The target was a bacterial morphogenetic protein.

Target sequence: MKERQLPFQPAMVRAVLRDIDPKNQTRRICKLEVRAGMSEPEWASLLRCCPYGQPGDRLWVREAWRTVAEADALPPRDLTPAHRIWYEADGLDQPGFGRYRPGMFMPRWASRILLEVTDVRVERLQDISEADAVAEGVEPVATHNRPGAIATHCGAYELLWEQINGPGSWDANPWVWVVSFKRLA

Starting binder sequence: NDEDEKTLEKLMKKAYEAVEQAEYASELRKSFAKLIRLVYKYMSPENQDKALKELEIIFVNAEGSFPEDEDDDDDDDDYDFDDDDDDDLN

All structures and binding effects described here came from computation rather than measurement.

L52A/D77S in the binder was predicted to weaken binding relative to the starting design, which served as the reference. Like the leucine it replaced in helix 3, Ala52 lay against target Tyr100 and Pro102, but the binder adopted a different pose. In the binder's loop, Asp77 had only grazed target Met104, and Ser77 made no lasting contact. The effects of the two replacements could not be separated.

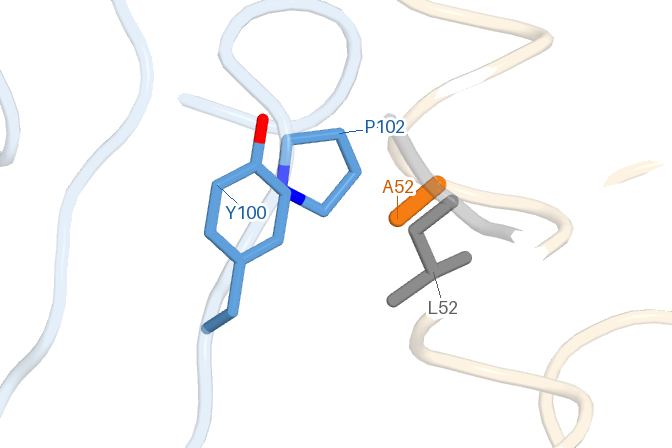
L52A beside target Tyr100 and Pro102, with the old side chain in gray, the new one in orange and target residues in blue. Only one of the repeated predictions is pictured each time, with dashes for its possible hydrogen bonds; the description keeps to bonds found in a majority of the models.

For E56P, predicted binding was sharply down, and no reliable pose emerged. Glu56, in binder helix 3, had rested on target Pro102 and hydrogen-bonded to Tyr100 and the Gly103 backbone. Proline cannot make these side-chain bonds and probably also disturbed the helix.

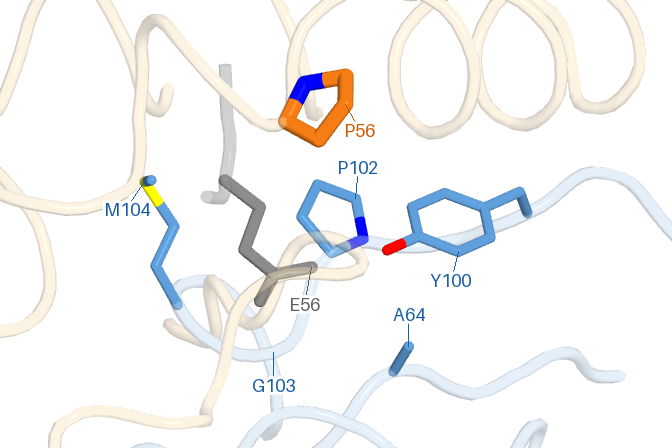
E56P laid onto the reference pose, with target Tyr100, Pro102 and Gly103.

In the V60P/D80N variant, predicted recognition of the target was far poorer than in the reference. Binder Val60, in helix 3, had contacted target Pro7 and made a backbone hydrogen bond to Arg28, while loop residue Asp80 had formed a salt bridge with target Arg77. The variant could not be placed with confidence, which might have reflected helix distortion, the lost charge or both.

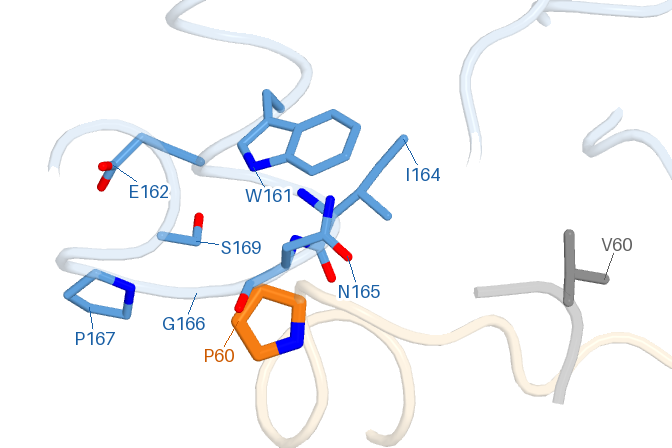
V60P laid onto the reference pose, near target Ile164, Asn165 and Gly166.

The modelled grip of R29Y/F81T on the target was much looser than that of the reference. Arg29 in binder helix 2 had lain against target Gln5, and Phe81 in the loop against target Arg99 and Phe105. Without a dependable pose, the loss could not be assigned to either replacement.

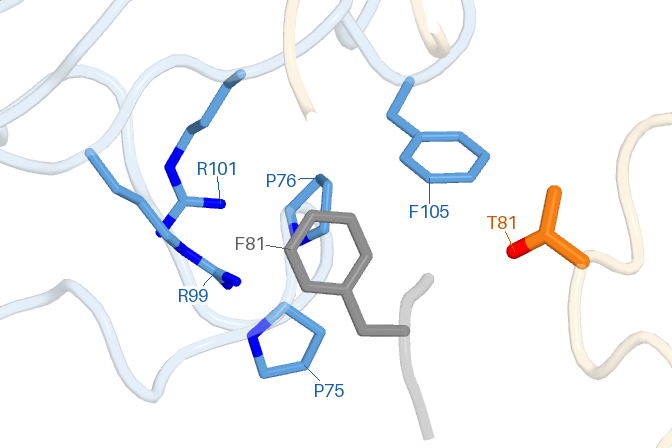
F81T laid onto the reference pose, with target Pro76, Arg99 and Phe105.

V60G/S65A was predicted to make the binder bind much worse, and its position on the target became uncertain. Glycine removed the side chain that had met target Pro7. Alanine removed the hydroxyl of binder loop residue Ser65, which had hydrogen-bonded to the target Ile29 backbone and lain against Lys31. This design alone did not show which loss mattered.

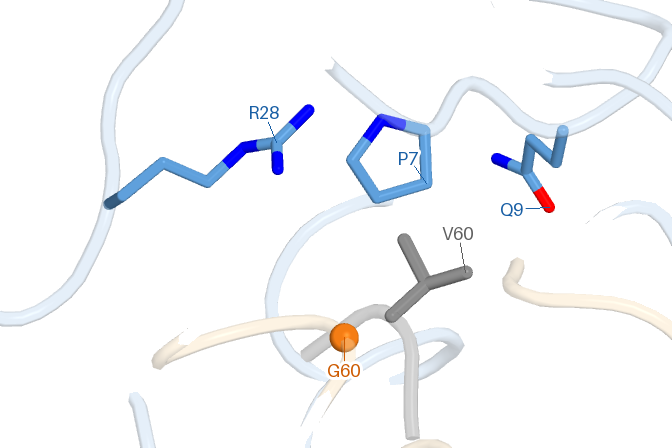
V60G with target Pro7, Gln9 and Arg28.

E56Q in the binder left predicted binding essentially unchanged. Gln56 lost the hydrogen bond to target Tyr100, but stayed against Pro102 and bonded to the backbones of both Gly103 and Met104. A neutral amide apparently served as well as glutamate, so negative charge was not essential here.

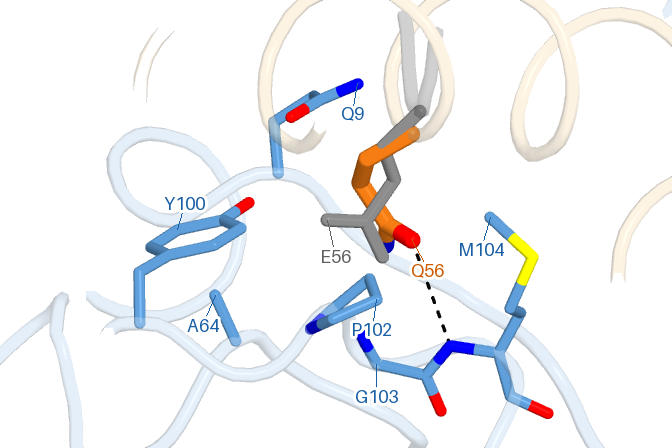
E56Q with target Tyr100, Pro102, Gly103 and Met104.

For F81P, computed binding was roughly flat. Binder Pro81 kept the contact with target Phe105 and exchanged Arg99 for Pro76, while binder Leu52 lost touch with target Pro102. A small nonpolar ring seemed sufficient at this loop position.

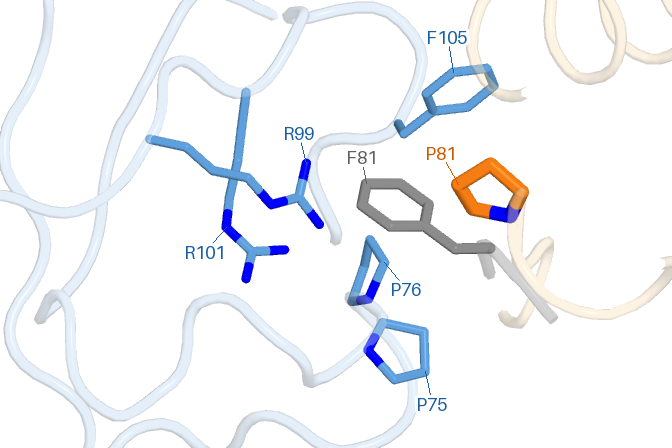
F81P with target Pro76, Arg99 and Phe105.

In the S65Y variant, predicted recognition was about equal to that of the reference. Binder Tyr65 still lay against target Lys31 but lacked the serine's hydrogen bond to the Ile29 backbone, suggesting that this bond was dispensable.

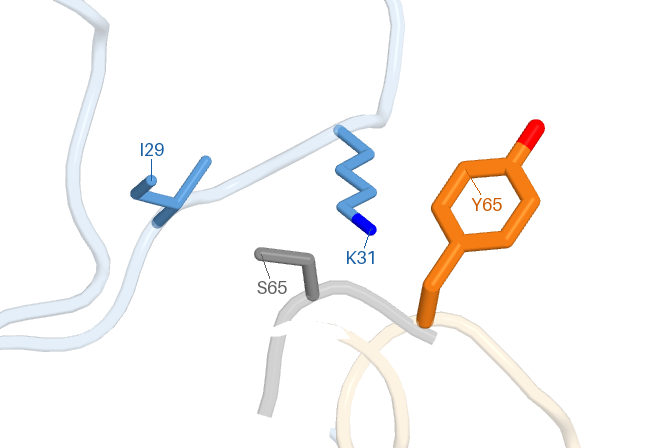
S65Y with target Ile29 and Lys31.

The grip of E56R/D74Y was predicted to be far looser, and no trustworthy pose was found. Binder loop residue Asp74 had made no persistent contact. Arginine was the likelier cause, since it put a long, positive side chain where Glu56 had fitted against target Tyr100, Pro102 and Gly103, but it was not tested alone.

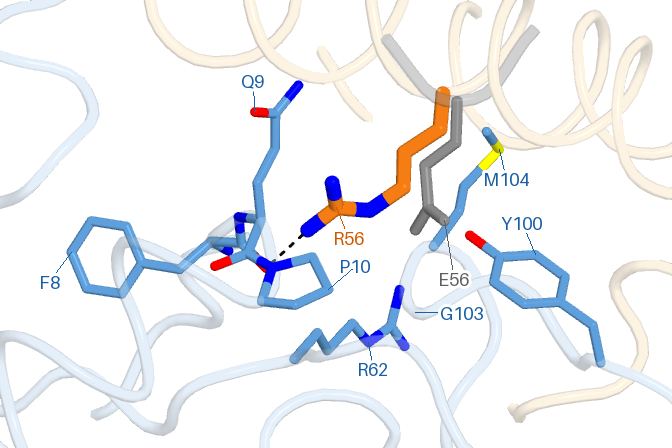
E56R with target Arg62, Tyr100, Gly103 and Met104.

L52E made the binder bind much worse in the prediction, leaving its placement unresolved. Binder Leu52 had rested on the rings of target Tyr100 and Pro102. A carboxylate was probably costly to bury against this largely nonpolar surface.

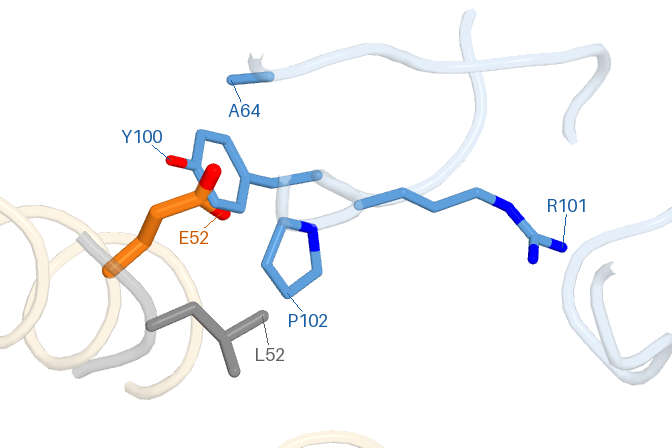
L52E laid onto the reference pose, with target Tyr100, Arg101 and Pro102.

D49Y in the binder had little effect on predicted binding. Asp49, in helix 3, had formed a salt bridge with target Arg66 and a hydrogen bond to the Tyr100 backbone, whereas Tyr49 retained only the packing against Tyr100. The pose shifted, and binder Leu52 left target Pro102. In possible compensation, binder Glu56 reached target Met104 and binder Glu63 paired with target Arg62.

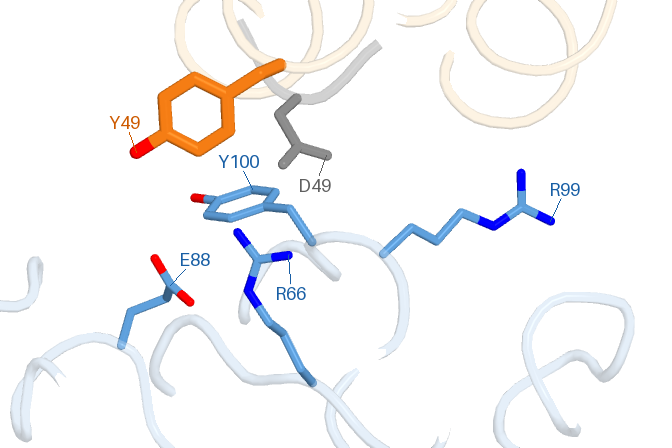
D49Y with target Arg66, Glu88, Arg99 and Tyr100.

For E56K/E63A, predicted binding fell steeply, with no credible pose. Binder loop residue Glu63 had only brushed target Gln5, Pro7 and Tyr52. Together with the arginine variant, this suggested that a long cation suited the site around target Tyr100 and Gly103 poorly, although each had been accompanied by a second replacement.

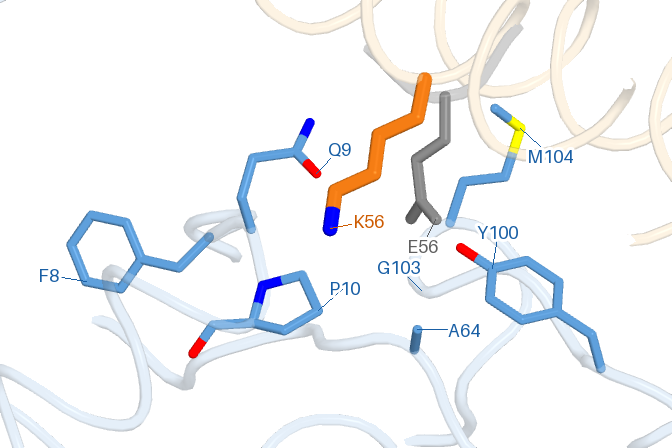
E56K laid onto the reference pose, with target Tyr100, Gly103 and Met104.

In the V60G variant, computed recognition was far poorer than in the reference, and the pose was again undetermined. This replacement was therefore enough to account for the V60G/S65A result. Glycine offered target Pro7 no side chain and may also have loosened binder helix 3.

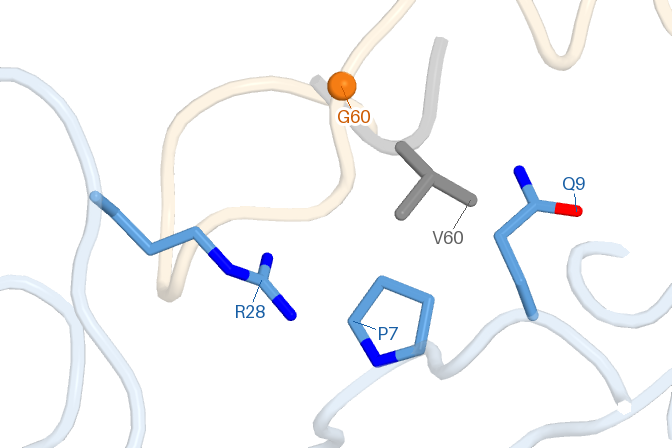
V60G laid onto the reference pose, with target Pro7, Gln9 and Arg28.

The predicted grip of F32W was neither appreciably tighter nor looser than before. In binder helix 2, Trp32 lay against target Met104 as phenylalanine had, and binder Glu63 gained a salt bridge with target Arg62. Either aromatic ring appeared to suit the methionine.

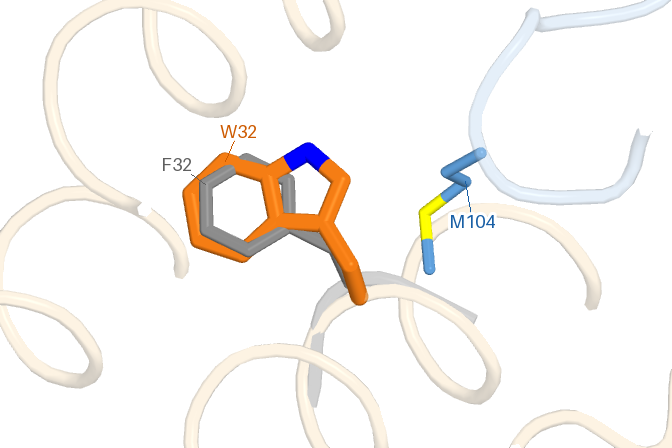
F32W with target Met104.

E56D was predicted to make the binder bind far better, and this design became the reference. Binder Asp56 kept the hydrogen bond to target Tyr100 and the contact with Pro102, added packing against Tyr100, and gave up the bond to the Gly103 backbone. As the pose shifted, binder Arg29 reached target Met104, and binder Phe32 reached target Pro102 and Phe105. Three binder-to-target contacts disappeared: Ala33 with Phe105, Leu52 with Pro102, and Asn61's hydrogen bond to the Ile164 backbone. The shorter side chain may have let helix 2 settle more favorably on the target's nonpolar loop.

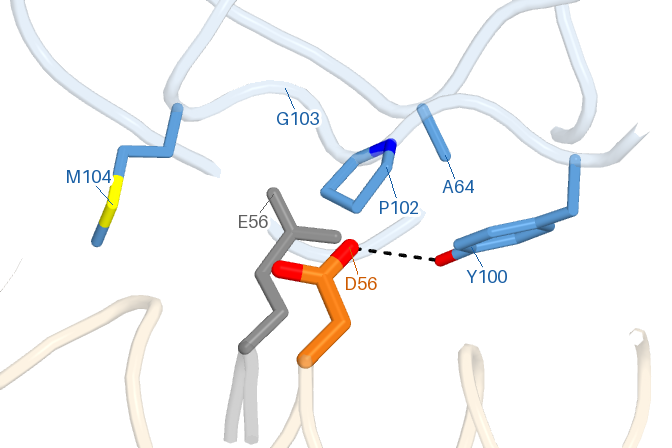
E56D with target Tyr100, Pro102, Gly103 and Met104.

V60F/D76I, added to the E56D binder, strengthened predicted binding and was also carried forward. In that reference, Val60 had contacted target Pro7, Phe8 and Gln9, and the larger Phe60 extended to Met12 and Ile164 as well. Binder loop residue Asp76 had lacked a stable contact, and Ile76 only skimmed target Gln5, Met104, Phe105 and Met106. Binder Asn61 regained its bond to the target Ile164 backbone, while binder Ser65 lost its bond to target Ile29. At target Arg77, binder Asp77 gained packing and binder Asp78 traded packing for a backbone hydrogen bond. Fuller nonpolar coverage by Phe60 was a plausible explanation, but neither replacement was tested alone.

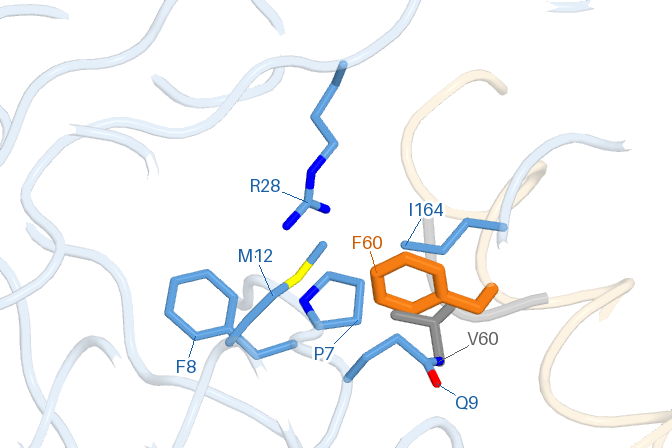
V60F with target Pro7, Phe8, Gln9, Met12 and Ile164.

The best design overall thus carried E56D/V60F/D76I. It had a confidently modelled interface and was predicted to bind far better than the starting design.

Final binder sequence: NDEDEKTLEKLMKKAYEAVEQAEYASELRKSFAKLIRLVYKYMSPENQDKALKELDIIFFNAEGSFPEDEDDDDDIDDYDFDDDDDDDLN

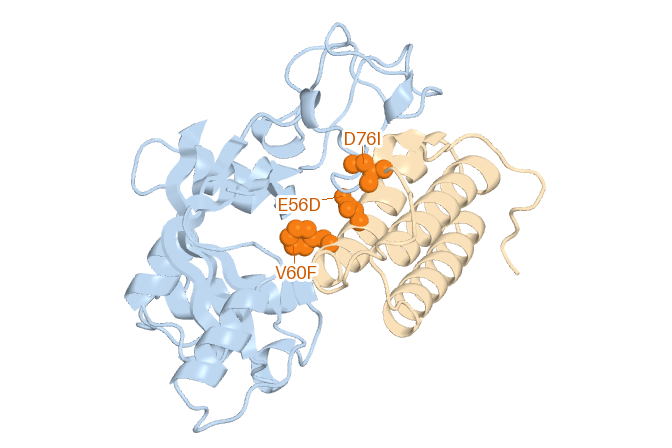
The whole final complex, with the target in pale blue, the binder in pale orange and the side chains that differ from the start as orange spheres.

Taken together, the predictions favored a binder that covered the target loop from Arg99 to Phe105 with mostly nonpolar side chains, supplied by binder Phe32, Ile36, Tyr40, Leu52, Phe59, Tyr79 and Phe81. At binder position 56 they favored a short hydrogen-bonding side chain facing target Tyr100, with aspartate well ahead of glutamate and glutamine. Position 60 appeared to need hydrophobic bulk for the patch around target Pro7, and position 52 a nonpolar residue such as leucine. Binder positions 32, 49, 65 and 81 were more permissive, accepting tryptophan, tyrosine, tyrosine and proline, respectively, without clear gain. The predictions argued against proline at 56, glycine at 60 and glutamate at 52. On the weaker evidence of paired replacements, they also disfavored proline at 60 and lysine or arginine at 56.